The target is a SET domain-containing protein-lysine N-methyltransferase.

Target sequence: MIKTFVKKSHIHNFGIFAGQDIPVGTRIIEYTGELIDKKEEARREKQNEKIGITYIFDVNDRYSIDAAIGGNNSKYINHSCDPNCDAERFKNRVFLYSNKFIPKGNELTVDYAFDSKEPLEVCHCGSPKCRGFINEI

Starting nanobody, numbered sequentially rather than by an antibody scheme: QVQLQESGGGLVQAGGSLRLSCAASGSDIRIASMGWYRQAPGKEREFVAAITRRGNIEYADSVKGRFTISRDNAKNTVYLQMNSLKPEDTAVYYCAVNDVESDGEKYWGQGTQVTVSS

Modelled complex:
Amino acid sequence: MIKTFVKKSHIHNFGIFAGQDIPVGTRIIEYTGELIDKKEEARREKQNEKIGITYIFDVNDRYSIDAAIGGNNSKYINHSCDPNCDAERFKNRVFLYSNKFIPKGNELTVDYAFDSKEPLEVCHCGSPKCRGFINEI
Amino acid sequence: QVQLQESGGGLVQAGGSLRLSCAASGSDIRIASMGWYRQAPGKEREFVAAITRRGNIEYADSVKGRFTISRDNAKNTVYLQMNSLKPEDTAVYYCAVNDVESDGEKYWGQGTQVTVSS
């Protein structure tokens, strides 16, 4: 089991961090929570807007995972345009895998890859390779 | 559950080339990462190269510039092109894969011998 910890992030709010060195291609953590359909997701996102916090992770065309209940440290994963993790989706589950060597203490990140049709969200990941937006371009 | 079929090893003169391949098969599998490790007699198994489903690659320093890893996601097959081979590359080469659902455990091939003569 790969060690992780949560602390304040320079990217956004809190983040999940490597508790040990992580070789490339390593399963780090499953994004656990409640499997919900897109209709229920839309209903919950309206409530989430009121409180300013969402732990909903897109899985496929039919489902998302809401980590608000039954979630783990992975719910704090932040966006980067040059991430060190990939989200691997299989059987309506989501697993975070390293896509490069990750030194202990480094923040774990994924590319959220918001749809280009969504409202533009400015990216503050700080990467030299930043595309300026969380959205796909 | 995952079965690995390795091929491509053999005897080659220093400066020569070999191409290793490894196909992963099994029902209801999704392979997140594939790679190669090697073990020379009397030494510990060491990392050589790995590639993720999205094409992110890492090489050991000792093989950078000489070895090229690639994968065919449709065939669940990983390749290692080994150029400019040296006697110190002599080892048993092992295919290693991570199934998406496995908790950090790798599936290992049986190994294929690579021998580089001077």

All structures and outcomes here are unverified computational predictions, not measurements.

Would N56D in CDR2, together with D103G in CDR3, make the binder better? Probably not; it looks worse. N56 rests against the target's N99, while D103 only grazes the target's R27. After the changes, the model cannot place the binder reliably. A new acid near the target's D86 could be unfavorable, but the glycine may also contribute. The starting design remains the baseline.

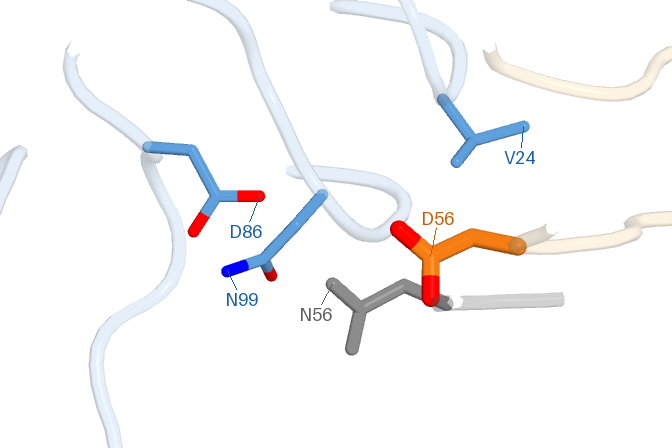
N56D near target V24, D86 and N99, with the old side chain gray, the new one orange and target residues blue. Dashes in these pictures mark polar contacts in a single prediction; the description keeps to bonds found in a majority of the models.

Does R30W in CDR1 bring about stronger binding than the baseline's? Yes, stronger binding is predicted. The arginine hydrogen-bonds to the backbone of target R89 and lies against F90. Tryptophan keeps the F90 contact and hydrogen-bonds to target E88 instead, while binder D28, A32 and V100 gain packing. A ring with a hydrogen-bond donor plausibly suits this partly aromatic, partly acidic patch. R30W joins the baseline.

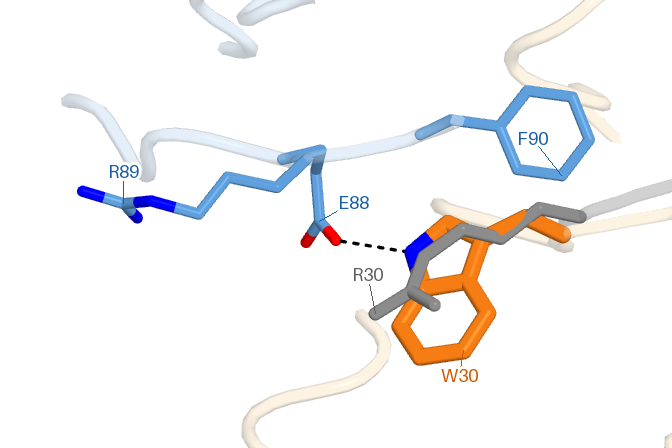
R30W with target E88, R89 and F90.

What's the likely effect of N56E in CDR2 with D99N in CDR3? Likely a loss in binding. The binder's N56 contacts target N99, and its D99 only brushes target Y97; with both replaced, no dependable complex emerges. Both pairs that put an acid at position 56 have this result, which hints at repulsion from target D86 without isolating it. Neither change is kept.

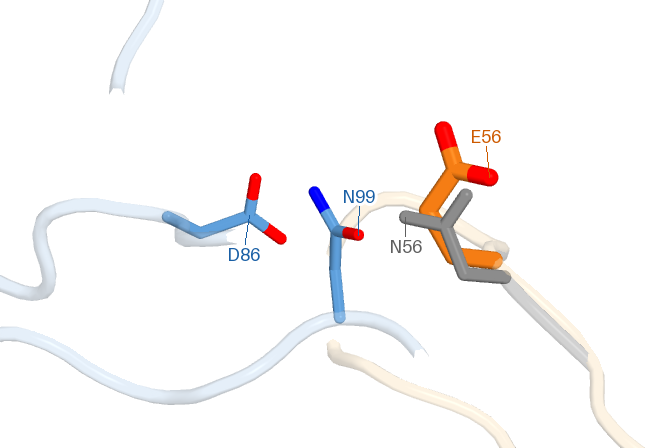
N56E with target D86 and N99.

What are R53N and N56H, both in CDR2, likely to do to binding? Likely diminish it. N53 hydrogen-bonds to target E88, which the arginine hardly touches in the baseline. H56 keeps the contact with target N99 and adds a hydrogen bond to D86. Binder R54 and E58 also gain polar contacts, though A32 loses its packing on E88. These mostly added contacts do not explain the decline, and the baseline stands.

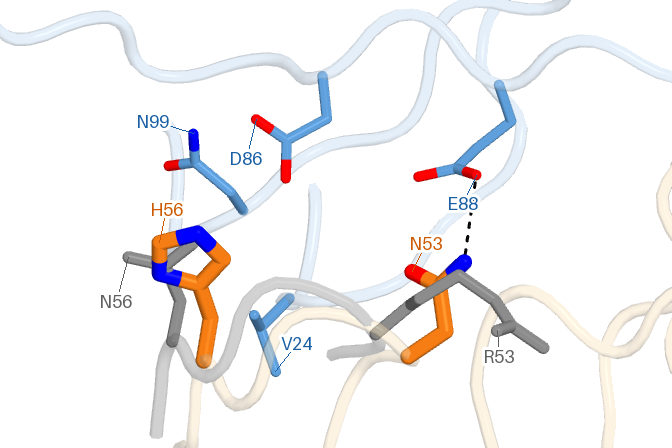
R53N and N56H with target V24, D86, E88 and N99.

Do R53K and R54K in CDR2 disrupt association with the target? Yes, the prediction is far worse, with no reliable binding arrangement. R53 makes little contact, but R54 packs against target D86, forms a salt bridge with it and hydrogen-bonds to the A87 backbone, despite the positive R89 nearby. Lysine preserves charge but lacks arginine's flat, multi-donor tip, which may matter at either position. Both arginines stay.

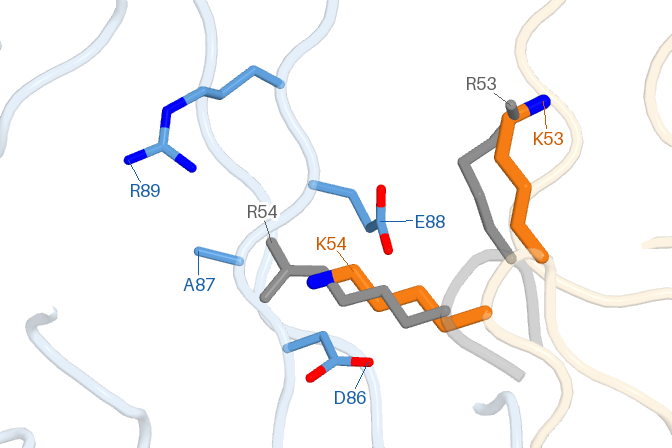
R53K and R54K with target D86, A87, E88 and R89.

How would binding shift if the binder took on W30H in CDR1 and N56Q in CDR2? It would probably not shift. Like tryptophan, histidine hydrogen-bonds to target E88 and lies against F90, and glutamine preserves the contact with target N99. Binder E58 and N98 gain hydrogen bonds to the target backbone, while A32 loses contact with E88. Both replacements appear to do their predecessors' jobs, and the baseline is unchanged.

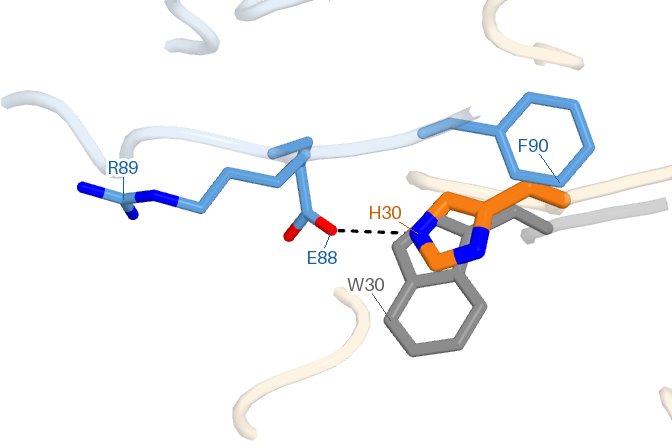
W30H with target E88, R89 and F90.

Would D99E and D103N in CDR3 make the binder better? Probably, yes. Before and after, position 99 only skims target Y97, and position 103 only skims target R27. Elsewhere, binder N98 gains a hydrogen bond to the backbone of target G25, and D28 loses packing against target K91. The benefit may be indirect, perhaps through the loop's shape. Both changes enter the baseline.

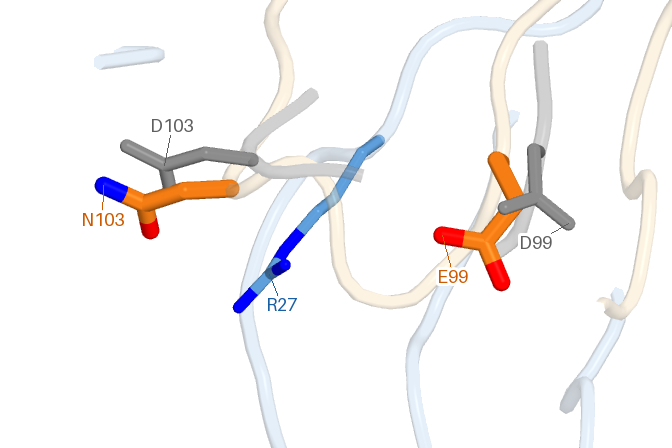
D99E and D103N with target R27.

Does reversing one of them, with N103D, bring about stronger binding? No; predicted binding roughly matches the baseline's. The aspartate forms a salt bridge with target R27, which the asparagine hardly reaches, but binder R54 loses its hydrogen bond to target A87. Since either residue serves at 103, the previous step's gain may owe more to D99E. N103 is retained.

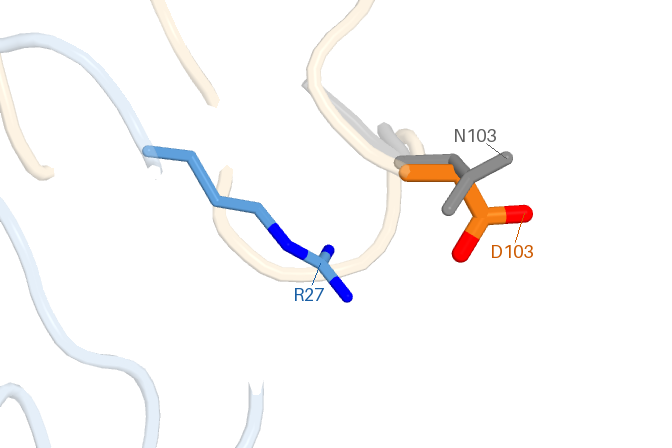
N103D with target R27.

What's the likely effect of A32L in CDR1? Likely a gain in binding. Alanine touches target E88 and Y97; leucine keeps both and also reaches R27. Binder W30, T52 and framework residue F47 gain packing on target E88, Y97 and V24, respectively. Binder V100 loses its packing on Y97, and E101 its salt bridge with target K91. The larger nonpolar side chain probably fills space that alanine leaves empty. A32L is carried forward.

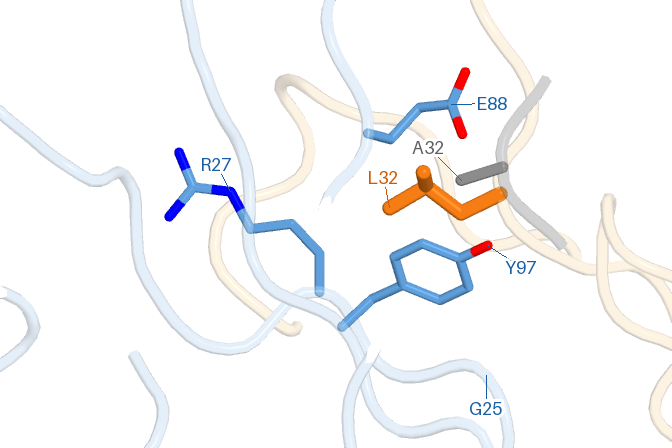
A32L with target G25, R27, E88 and Y97.

What's T52I in CDR2 likely to do to binding? Likely diminish it greatly. Threonine sits against target Y97. Isoleucine keeps that contact and extends to target N99, while binder N56 loses its own contact with that residue. The extra bulk may crowd out N56, or the missing hydroxyl may matter beside this polar patch. The baseline keeps T52.

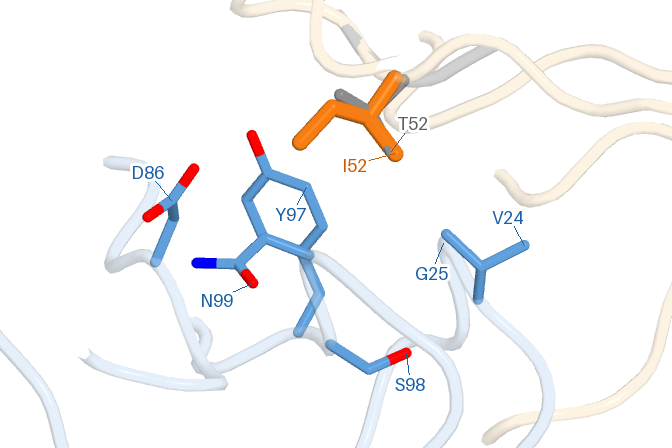
T52I with target V24, G25, D86, Y97, S98 and N99.

Do N98D and E99D in CDR3 disrupt association with the target? No, association is predicted to improve. Binder N98 touches target G25 and hydrogen-bonds to its backbone, whereas D98 packs against T26 and hydrogen-bonds to the R27 backbone. Position 99 only grazes R27 either way, and binder G104 loses a backbone hydrogen bond with R27. A carboxylate is a good partner for a backbone NH, though this step alone cannot separate the changes. Both join the baseline.

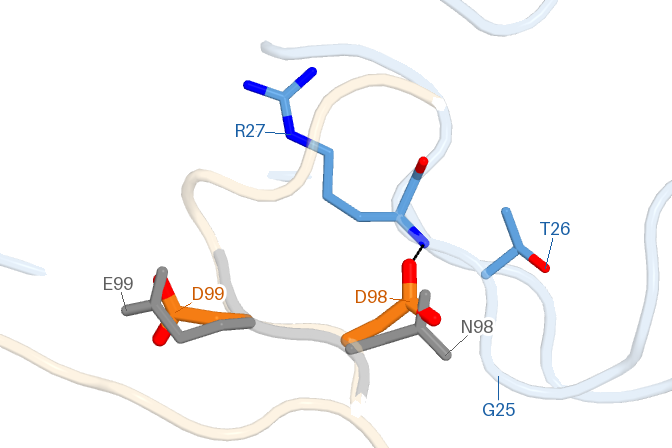
N98D and E99D with target G25, T26 and R27.

How would binding shift if the binder took on D98N alone in CDR3? It would likely weaken. Asparagine returns to the backbone of target G25, giving up the contacts with T26 and R27. This isolates position 98 and supports a preference for aspartate, perhaps because it accepts the backbone hydrogen bond well and sits near a positive arginine. D98 stays.

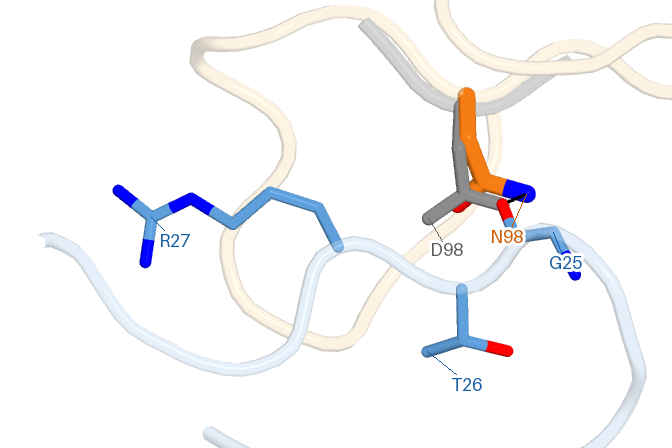
D98N with target G25, T26 and R27.

Would L32W in CDR1 make the binder better? Probably not; it looks far worse. Leucine fits among target R27, E88 and Y97, but with tryptophan the model finds no convincing placement for the binder. As leucine also outperforms alanine, the site seems to have room for a medium side chain but not a rigid double ring. L32 remains.

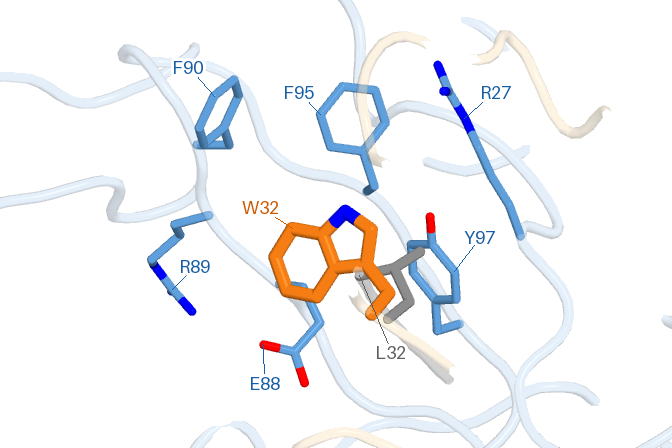
L32W with target R27, E88, R89, F90, F95 and Y97.

Does G104R in CDR3 bring about stronger binding than the baseline's? No, predicted binding weakens. Glycine lightly touches target M1 and I2, whereas arginine only brushes M1, and binder S102 loses its backbone hydrogen bond to target R27. The loop may need glycine's flexibility to lie against the target. The change is dropped.

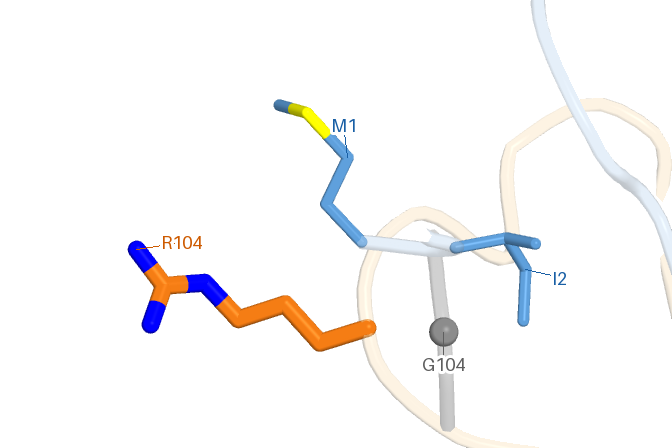
G104R with target M1 and I2.

What's the likely effect of R54G in CDR2 with D98N in CDR3? Likely a loss in binding. Glycine gives up the arginine's interactions with target D86 and A87 and just skims Y97. N98 again trades target T26 and R27 for G25, and binder E58 loses packing on target F101. D98N already does worse alone, so the cost of removing R54 is uncertain. Neither change is adopted.

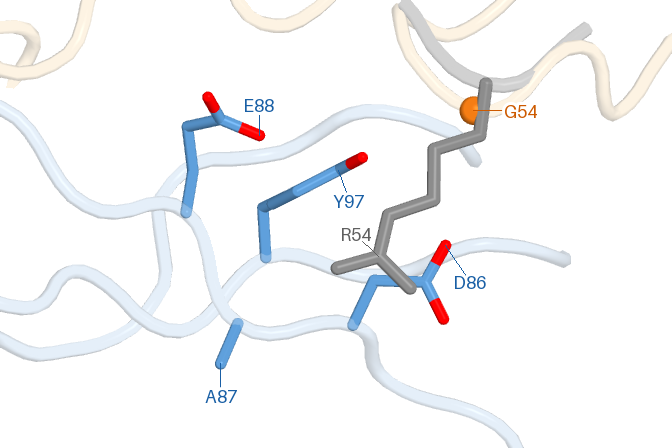
R54G with target D86, A87, E88 and Y97.

The best design overall carries R30W, A32L, N98D and D103N, with position 99 back to its original aspartate. It is predicted to bind far better than the start, through a confidently modelled interface.

Final sequence: QVQLQESGGGLVQAGGSLRLSCAASGSDIWILSMGWYRQAPGKEREFVAAITRRGNIEYADSVKGRFTISRDNAKNTVYLQMNSLKPEDTAVYYCAVDDVESNGEKYWGQGTQVTVSS

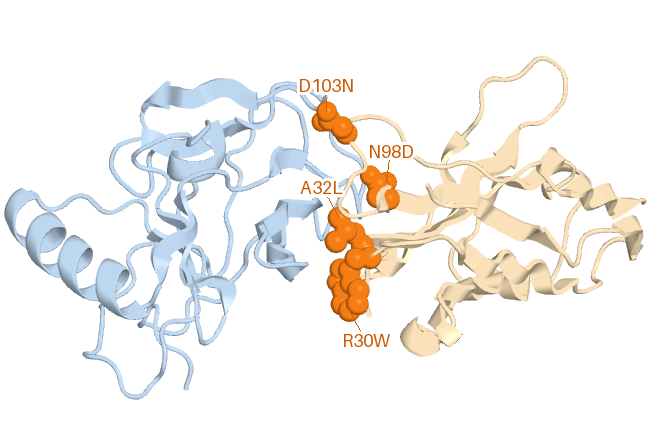
The final complex, with the target pale blue, the binder pale orange and side chains that differ from the start as orange spheres.

For this target, the predictions favor a hydrogen-bonding ring at binder position 30, against target E88 and F90: tryptophan, or possibly histidine. Position 32 suits a medium nonpolar side chain, leucine, among target R27, E88 and Y97. Position 98 prefers aspartate, facing target T26 and the R27 backbone. Threonine at 52 and glycine at 104 are worth preserving, while 103 accepts asparagine or aspartate.

Arginine at 54, paired with target D86, and a neutral amide at 56, against target N99, also look useful, although neither position is changed alone. The binder's D28 and E101 supply salt bridges to target K91 and R93, and its S33, F47, E58 and V100 add further contacts, all untested by substitution.

The predictions argue against tryptophan at 32, isoleucine at 52, asparagine at 98, arginine at 104 and paired lysines at 53 and 54, and more tentatively against acids at 56. An added hydrogen bond or salt bridge does not by itself ensure better predicted binding.